The starting design was an antibody Fv against a ribbon-helix-helix protein of the CopG family, from the Telluria group. All structures and binding outcomes here came from computational prediction, and none was measured in an assay.

Target sequence: MRSMTVEMSPEVDDALNMIACARGISKGEAMLRAFALLKVAYDEKQKGDGSSLGLVRRLPDNTLQAVGIVTGI

Starting design: VH: QVQLVQSGAEVKKPGASVKVSCKASGYINNLGAAHWVRQAPGQGLEWMGYIYPVLDLTEYNQKFKDRVTMTRDTSTSTVYMELSSLRSEDTAVYYCARGMDADSDKAYWGQGTLVTVSS VL: DVVMTQSPLSLPVTLGQPASISCRSSQSIVNSNGDTLLHWFQQRPGQSPRRLIYKVSDRSSGVPDRFSGSGSGTDFTLKISRVEAEDVGVYYCSQTLLSPITFGGGTKVEIK

Structure prediction before any mutation:
Amino acid sequence: MRSMTVEMSPEVDDALNMIACARGISKGEAMLRAFALLKVAYDEKQKGDGSSLGLVRRLPDNTLQAVGIVTGI
Amino acid sequence: QVQLVQSGAEVKKPGASVKVSCKASGYINNLGAAHWVRQAPGQGLEWMGYIYPVLDLTEYNQKFKDRVTMTRDTSTSTVYMELSSLRSEDTAVYYCARGMDADSDKAYWGQGTLVTVSS
Amino acid sequence: DVVMTQSPLSLPVTLGQPASISCRSSQSIVNSNGDTLLHWFQQRPGQSPRRLIYKVSDRSSGVPDRFSGSGSGTDFTLKISRVEAEDVGVYYCSQTLLSPITFGGGTKVEIK
């Protein structure tokens, strides 16, 4: 196992704690999920086929509507 | 040492479903995908899909997308592949694999699970 | 789908001699970082596949240095510098850039 010290603003730390509490998970698990999302975004962008992380809305007929694309990750 | 240990062989009738498990023993990188690959007797390898276990994000080979479901249980480091509406041509050894993406010098494959579909 | 074509289908070799297996992809498999996502797997008789080489030429952990990979564009080669008895099996190339992930048809290496 490796470790490092990361400085974060009180606002970022508060958000992590709030997310962890709301989901019933540890702060470490919340960070793991954030890193997993980053990895997926990286992998999809590397394909070079135009695929990207995005936002979708599920419509009443159970189809998915693309709402936006995440470009800043 | 990491090992991927799969559930035992299964014999099924056409139209049934099968659910194969794949448990990681030891430390495994949870950020990557777990893949499912099958091999019919005397044939080559066929990719069925993957799951990113932490996110529950899946992508299926379109050939199987209406019949395959991949799930996980992160508390036991286990992933599952369920194939429904089985046909005789689904007779194969089903493998789970980690590290098929090129992120690491380490890759792992389970021992395989024979699924036989016969009348 | 990206078609991966291997040759030969069967490769009888003499112990201690070199072996060479070819793989060709039906289109480019280079990602936006310039990495070529071409990998080689070995399947010994009765065993699961294991990855030997990833990204054309990078050797997986624990793989002997008698295995090497090379290639560019759409043409790739796996070489075994001195074949040993334990190298018997079927070798597959694979691409992981585009869905679905696809494999070559395999090359059976056997000792003559």

Numbering runs sequentially along each chain, not by an antibody scheme. H: and L: mark the heavy and light chains, and residues without a prefix belong to the target.

The Fv lay along a helical stretch of the target. At the hydrophobic end, H:L31 in CDR-H1 touched F35 and A36, while H:V54, H:L55 and H:L57 in CDR-H2 together covered L32, R33, A36, L37 and V40. In the charged middle, H:Y52 rested on V40 and hydrogen-bonded to D43. H:D101 and H:D103 in CDR-H3 formed salt bridges with K39 but also lay near the like-charged D43, as H:E59 did near E44.

The light chain held the far end. In CDR-L1, L:N31 lay against Q46, L:S32 hydrogen-bonded to the backbone of K45 and Q46, and L:N33 bonded to Y42 and Q46. In CDR-L3, L:L97 touched K47 and L:L98 touched the loop residue D49.

Each trial was built on and compared with the template, meaning the best design up to that point.

## Trial 1: L:S32Q and L:L97W

Relative to the starting design, L:S32Q with L:L97W was predicted to be strongly detrimental to binding. The variant could not be placed reliably on the target, so its contacts were unknown. The serine had bonded to the target's backbone and the leucine had rested on K47. Both replacements were larger and may have crowded this end of the helix, though their effects could not be separated.

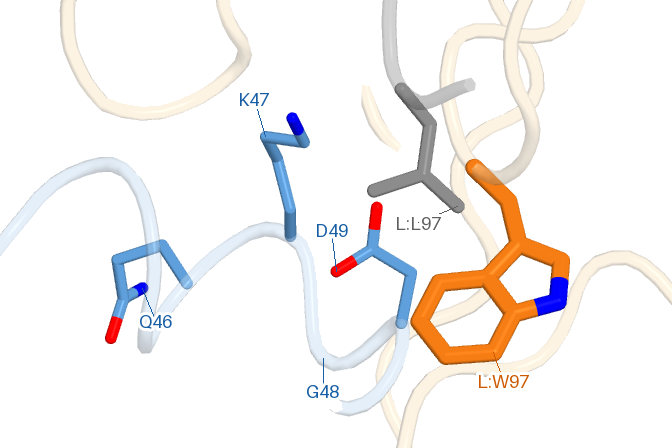
L:L97W is shown near Q46, K47, G48 and D49, with the old side chain in gray, the new one in orange and target residues in blue. The close-ups each come from a single predicted structure, whose polar contacts are dashed; the description keeps to bonds found in a majority of the models.

## Trial 2: H:Y52R and L:S32G

Put simply, H:Y52R with L:S32G made the binder stick more tightly in the prediction. The arginine kept the tyrosine's contact with V40 and replaced its hydrogen bond to D43 with a salt bridge, despite lying near the positive K39. The glycine gave up the serine's bond to K45 but retained the backbone pairing with Q46. Nearby, H:L55 shifted from V40 to R33, H:L31 left F35, and H:D101 was no longer close to D43.

Arginine plausibly suited this spot because its long stem can cover a valine while its tip pairs with an aspartate, but the glycine may also have contributed. Both substitutions entered the template.

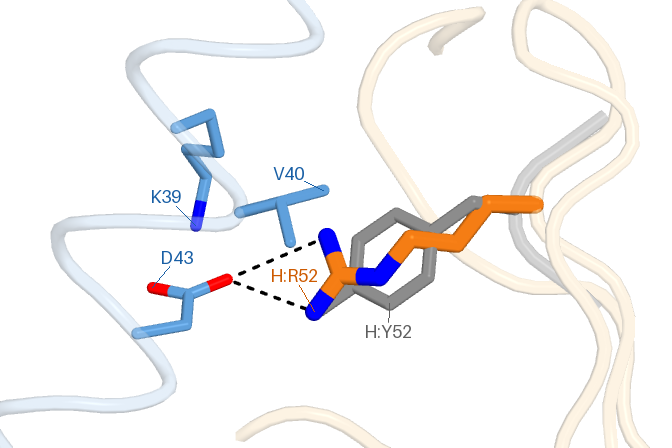
H:Y52R is shown with K39, V40 and D43.

## Trial 3: L:N33T and L:L97A

With L:N33T and L:L97A, modelled engagement with the target faded. The threonine bonded to and rested on Q46 but lost the asparagine's hydrogen bond to Y42. The alanine only grazed K47 and G48, where leucine had lain against K47. New contacts from L:N31 to K47 and the Q46 backbone apparently did not make up for the shorter reach of these side chains.

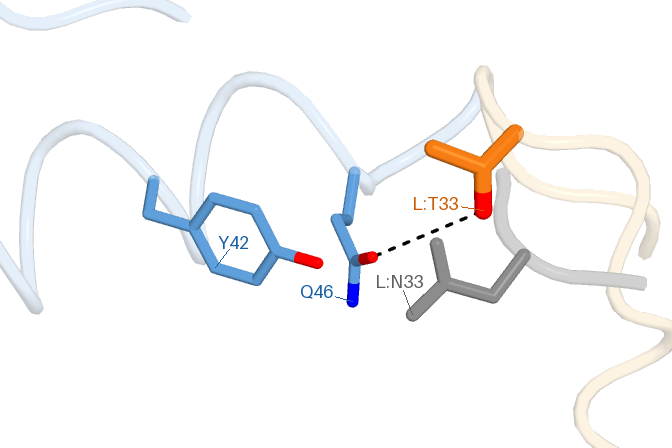
L:N33T is shown with Y42 and Q46.

## Trial 4: H:L31I, H:L57R and H:E59Q

The combination of H:L31I, H:L57R and H:E59Q was expected to be highly unfavorable for binding. No dependable binding geometry emerged. In principle glutamine removed the repulsion from E44, but the variant also altered the leucine shape against A36 and put a charge where leucine had covered V40. Either could have disturbed the hydrophobic patch.

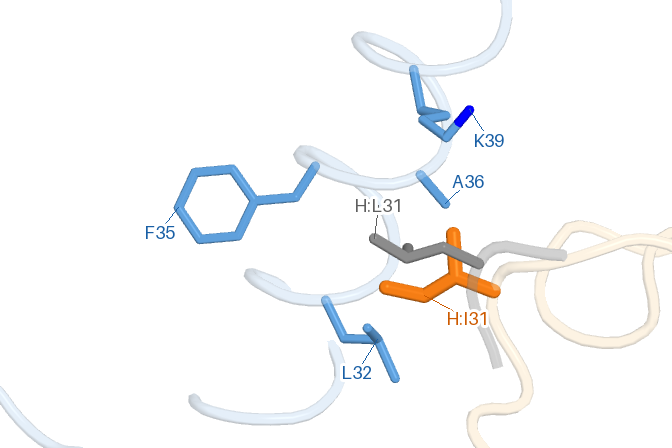
H:L31I is shown with L32, F35, A36 and K39, with the variant laid onto the template's pose.

## Trial 5: H:V54Y, H:L57I and H:D103T

H:V54Y, H:L57I and H:D103T together gave a binder predicted to stick far less tightly. Its position on the target was uncertain. A bulky ring had replaced the compact valine against L32, R33 and A36, the side chain over V40 had changed its branching, and threonine could not reproduce the salt bridge to K39. Crowding and lost charge pairing were both possible causes.

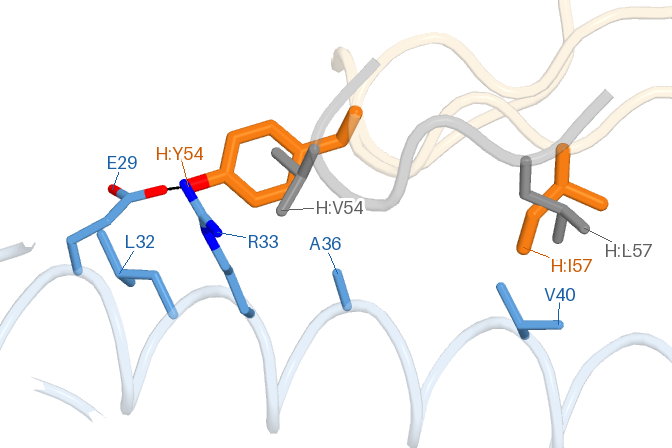
H:V54Y and H:L57I are shown with E29, L32, R33, A36 and V40.

## Trial 6: H:L55S and L:G32R

The computed engagement of the H:L55S, L:G32R variant dropped sharply. The prediction did not settle on a trustworthy complex. A small polar serine would be a poor substitute for the leucine covering R33, A36 and L37. Arginine, meanwhile, added bulk and charge where glycine had met Q46 backbone to backbone.

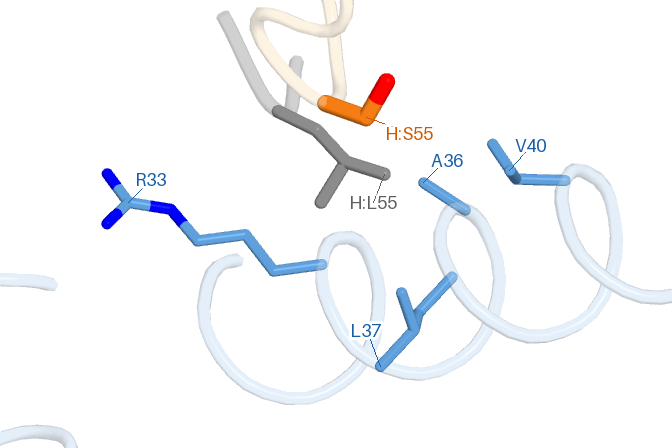
H:L55S is shown with R33, A36, L37 and V40, with the variant laid onto the template's pose.

## Trial 7: H:N30P

H:N30P was predicted to benefit binding relative to the template. The asparagine had made no lasting contact with the target, whereas the proline ring settled against L32. This probably extended the hydrophobic patch without sacrificing an existing contact, and proline may also have stiffened CDR-H1. The substitution was carried forward.

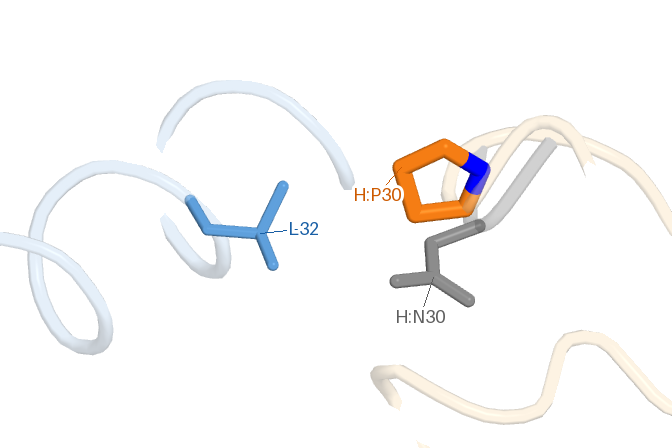
H:N30P is shown with L32.

## Trial 8: H:L31H and L:L98I

In the model, H:L31H with L:L98I made the binder hold on much less tightly. The histidine reached F35 and K39 in addition to the leucine's partner, A36, while the isoleucine lost the contact with D49. L:N33 came to rest on Q46, but L:G32 lost a hydrogen bond to it. A polar ring on a largely nonpolar surface and a looser light-chain grip could each have contributed.

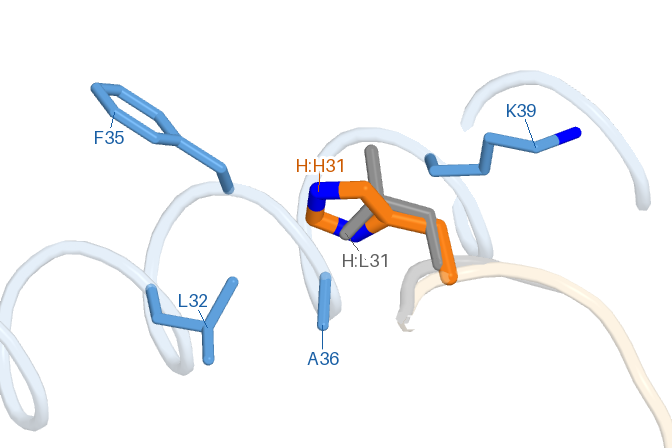
H:L31H is shown with L32, F35, A36 and K39.

## Trial 9: H:L31T, L:G32S and L:L97T

With H:L31T, L:G32S and L:L97T, predicted engagement fell steeply. H:T31 touched F35 as well as A36, and the restored serine regained its bond to the K45 backbone. However, L:T97 only brushed K47 and G48, and H:D103 moved near the like-charged D43. Hydrogen bonds around Q46 were also rearranged. Exchanging leucines for smaller, more polar threonines may have cost more than the new polar contacts returned.

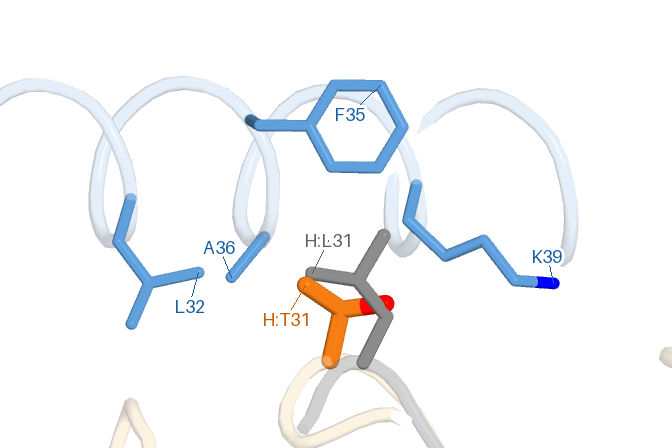
H:L31T is shown with L32, F35, A36 and K39.

## Trial 10: H:L31K, H:R52H and L:G32L

H:L31K, H:R52H and L:G32L were together computed to be severely detrimental to binding. No convincing placement was found. Histidine, shorter and mostly uncharged, was unlikely to preserve the arginine's salt bridge to D43. Lysine brought a charge to the A36 contact, not far from K39, and leucine added bulk beside Q46. None could be singled out as the cause.

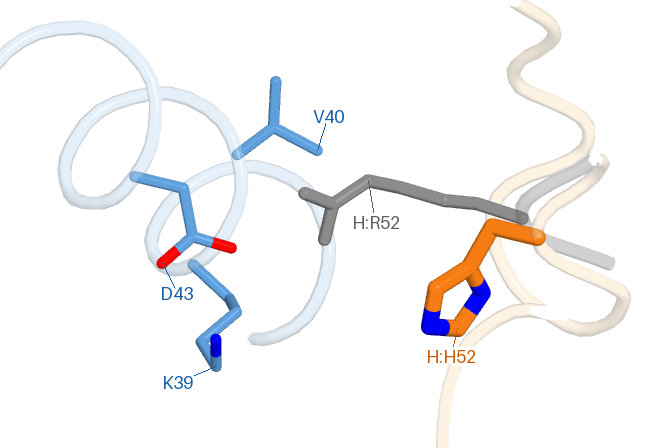
H:R52H is shown with K39, V40 and D43, with the variant laid onto the template's pose.

## Trial 11: H:R52K, H:L55A and L:G32N

The binder carrying H:R52K, H:L55A and L:G32N was expected to stick less tightly. Lysine kept the salt bridge to D43 and avoided K39, but no longer covered V40. Alanine made only glancing contact with A36 and V40, in place of the leucine's hold on R33, A36 and L37. The asparagine bonded to the K45 backbone and rested on Q46, which L:N31 no longer lay against. The result suggested that keeping the charge pair could not offset thinner hydrophobic packing.

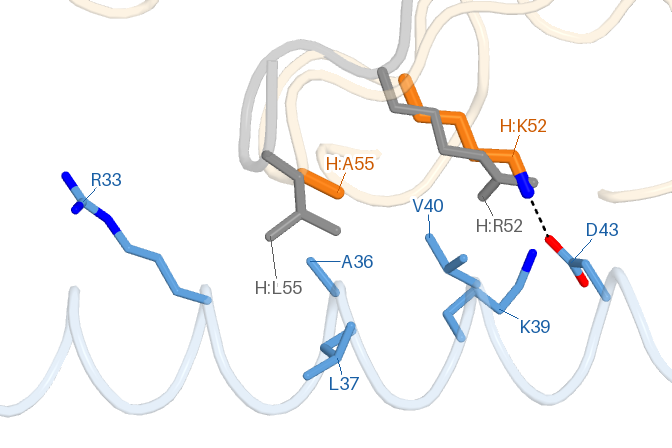
H:R52K and H:L55A are shown with R33, A36, L37, K39, V40 and D43.

## Trial 12: H:L31W

The H:L31W variant's engagement weakened in the prediction. Tryptophan spread over L32, F35 and A36, where leucine had touched only A36. At the same time H:R52 lost both V40 and its salt bridge to D43, and H:D103 drew near D43. The large ring appeared to win local contact by shifting the binder's fit farther along the helix.

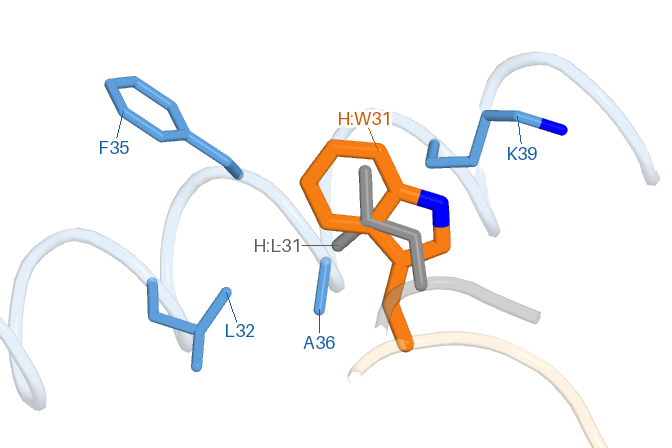
H:L31W is shown with L32, F35, A36 and K39.

## Trial 13: H:L31Y

H:L31Y was also predicted to be detrimental relative to the template. Tyrosine touched L32, F35, A36 and K39, and no contact was lost elsewhere, so the contacts did not explain the decline. Taken with the tryptophan result, it showed that touching more of the target from this position did not ensure better predicted binding.

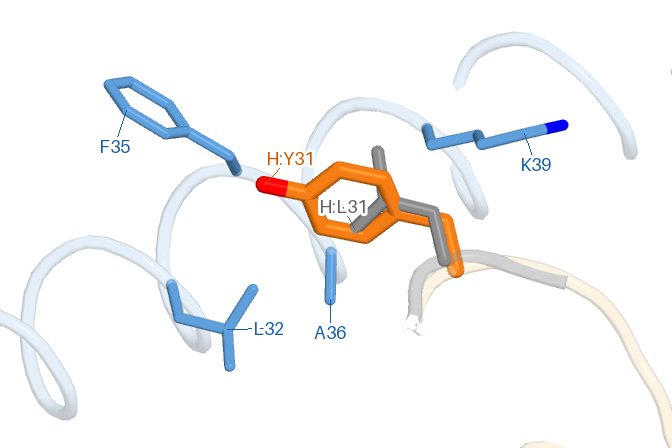
H:L31Y is shown with L32, F35, A36 and K39.

## Trial 14: H:A33R, H:M100W and L:T96I

Put simply, H:A33R, H:M100W and L:T96I tightened the binder's modelled hold. The alanine had made no steady contact, but H:R33 reached D43 and formed a salt bridge alongside that of H:R52, which was no longer close to K39. Neither H:100 in CDR-H3 nor L:96 in CDR-L3 held the target before or after. The added charge pair was the most direct explanation, although the other substitutions may have helped by shaping the loops. All three joined the template.

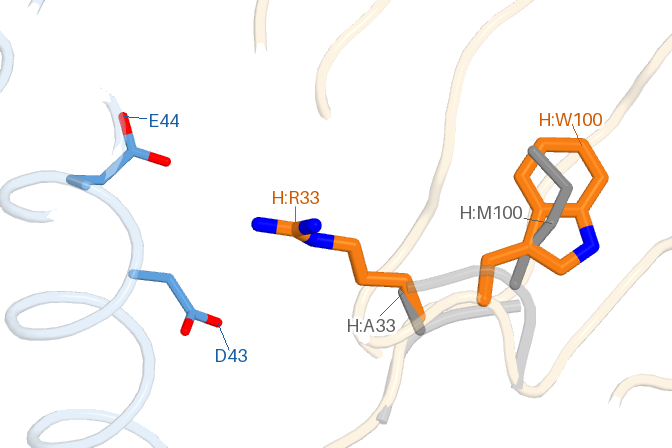
H:A33R and H:M100W are shown with D43 and E44.

## Trial 15: L:N33H and L:L97Q

With L:N33H and L:L97Q, computed engagement declined. Histidine traded the hydrogen bond to Y42 for bonding and packing at Q46. Glutamine bonded to the K47 backbone instead of packing as leucine had. L:N31 moved from Q46 to K47, L:L98 left D49, and H:E59 moved clear of E44. As in trial 3, the Y42 bond and the leucine's packing were lost together, so their separate values stayed unknown.

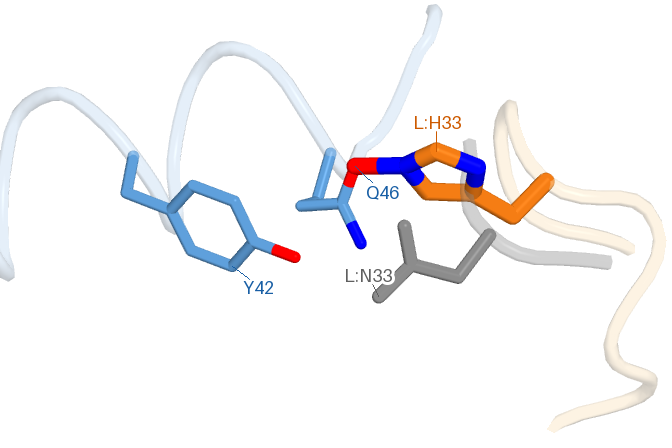
L:N33H is shown with Y42 and Q46.

## Trial 16: H:Y50F and H:L57F

H:Y50F with H:L57F was predicted to be unfavorable for binding. The tyrosine's faint contact with E44 disappeared, as did the leucine's packing on V40, and neither phenylalanine stayed in touch with the target. Being hydrophobic was apparently not enough at H:57, where a rigid ring may have fitted less well than leucine.

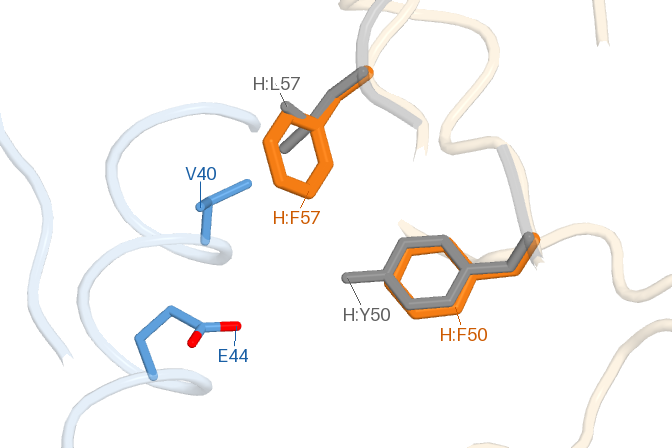
H:L57F and H:Y50F are shown with V40 and E44.

## The resulting design

The best design was that of trial 14, which carried H:N30P, H:A33R, H:Y52R, H:M100W, L:S32G and L:T96I. Its predicted binding was far better than that of the starting design, with moderate confidence in the modelled interface.

Final design: VH: QVQLVQSGAEVKKPGASVKVSCKASGYINPLGRAHWVRQAPGQGLEWMGYIRPVLDLTEYNQKFKDRVTMTRDTSTSTVYMELSSLRSEDTAVYYCARGWDADSDKAYWGQGTLVTVSS VL: DVVMTQSPLSLPVTLGQPASISCRSSQSIVNGNGDTLLHWFQQRPGQSPRRLIYKVSDRSSGVPDRFSGSGSGTDFTLKISRVEAEDVGVYYCSQILLSPITFGGGTKVEIK

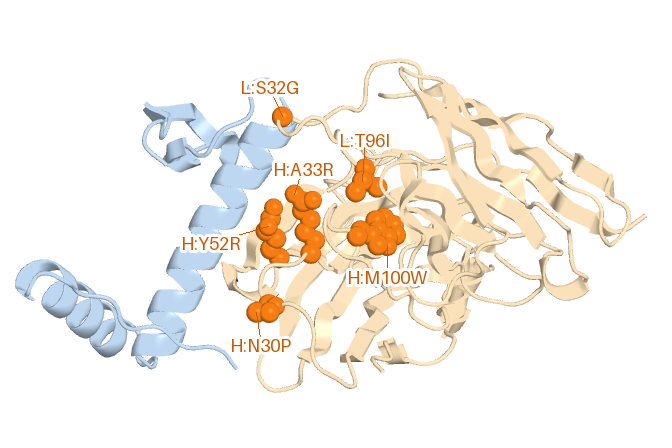
The whole final complex is shown with the target in pale blue, the binder in pale orange and the side chains that differ from the start as orange spheres.

## What the target wanted

The predictions favored compact aliphatic side chains on the surface from L32 to V40: proline at H:30, valine at H:54, and leucine at H:31, H:55 and H:57. At D43 they favored positive charge with long reach, supplied by arginines at H:33 and H:52, the latter also covering V40. At the far end they favored glycine at L:32 for backbone pairing with Q46, asparagine at L:33 for Y42, and leucines at L:97 and L:98 against K47 and D49.

The predictions argued against large aromatic rings at H:31, and against variants that shrank the contacting leucines, made them polar, or added bulk at L:32. Only H:N30P, H:L31W and H:L31Y were tested alone, so the other preferences were inferred from combinations. Overall, the predictions favored reaching L32 and D43 from previously idle positions while preserving the existing hydrophobic packing.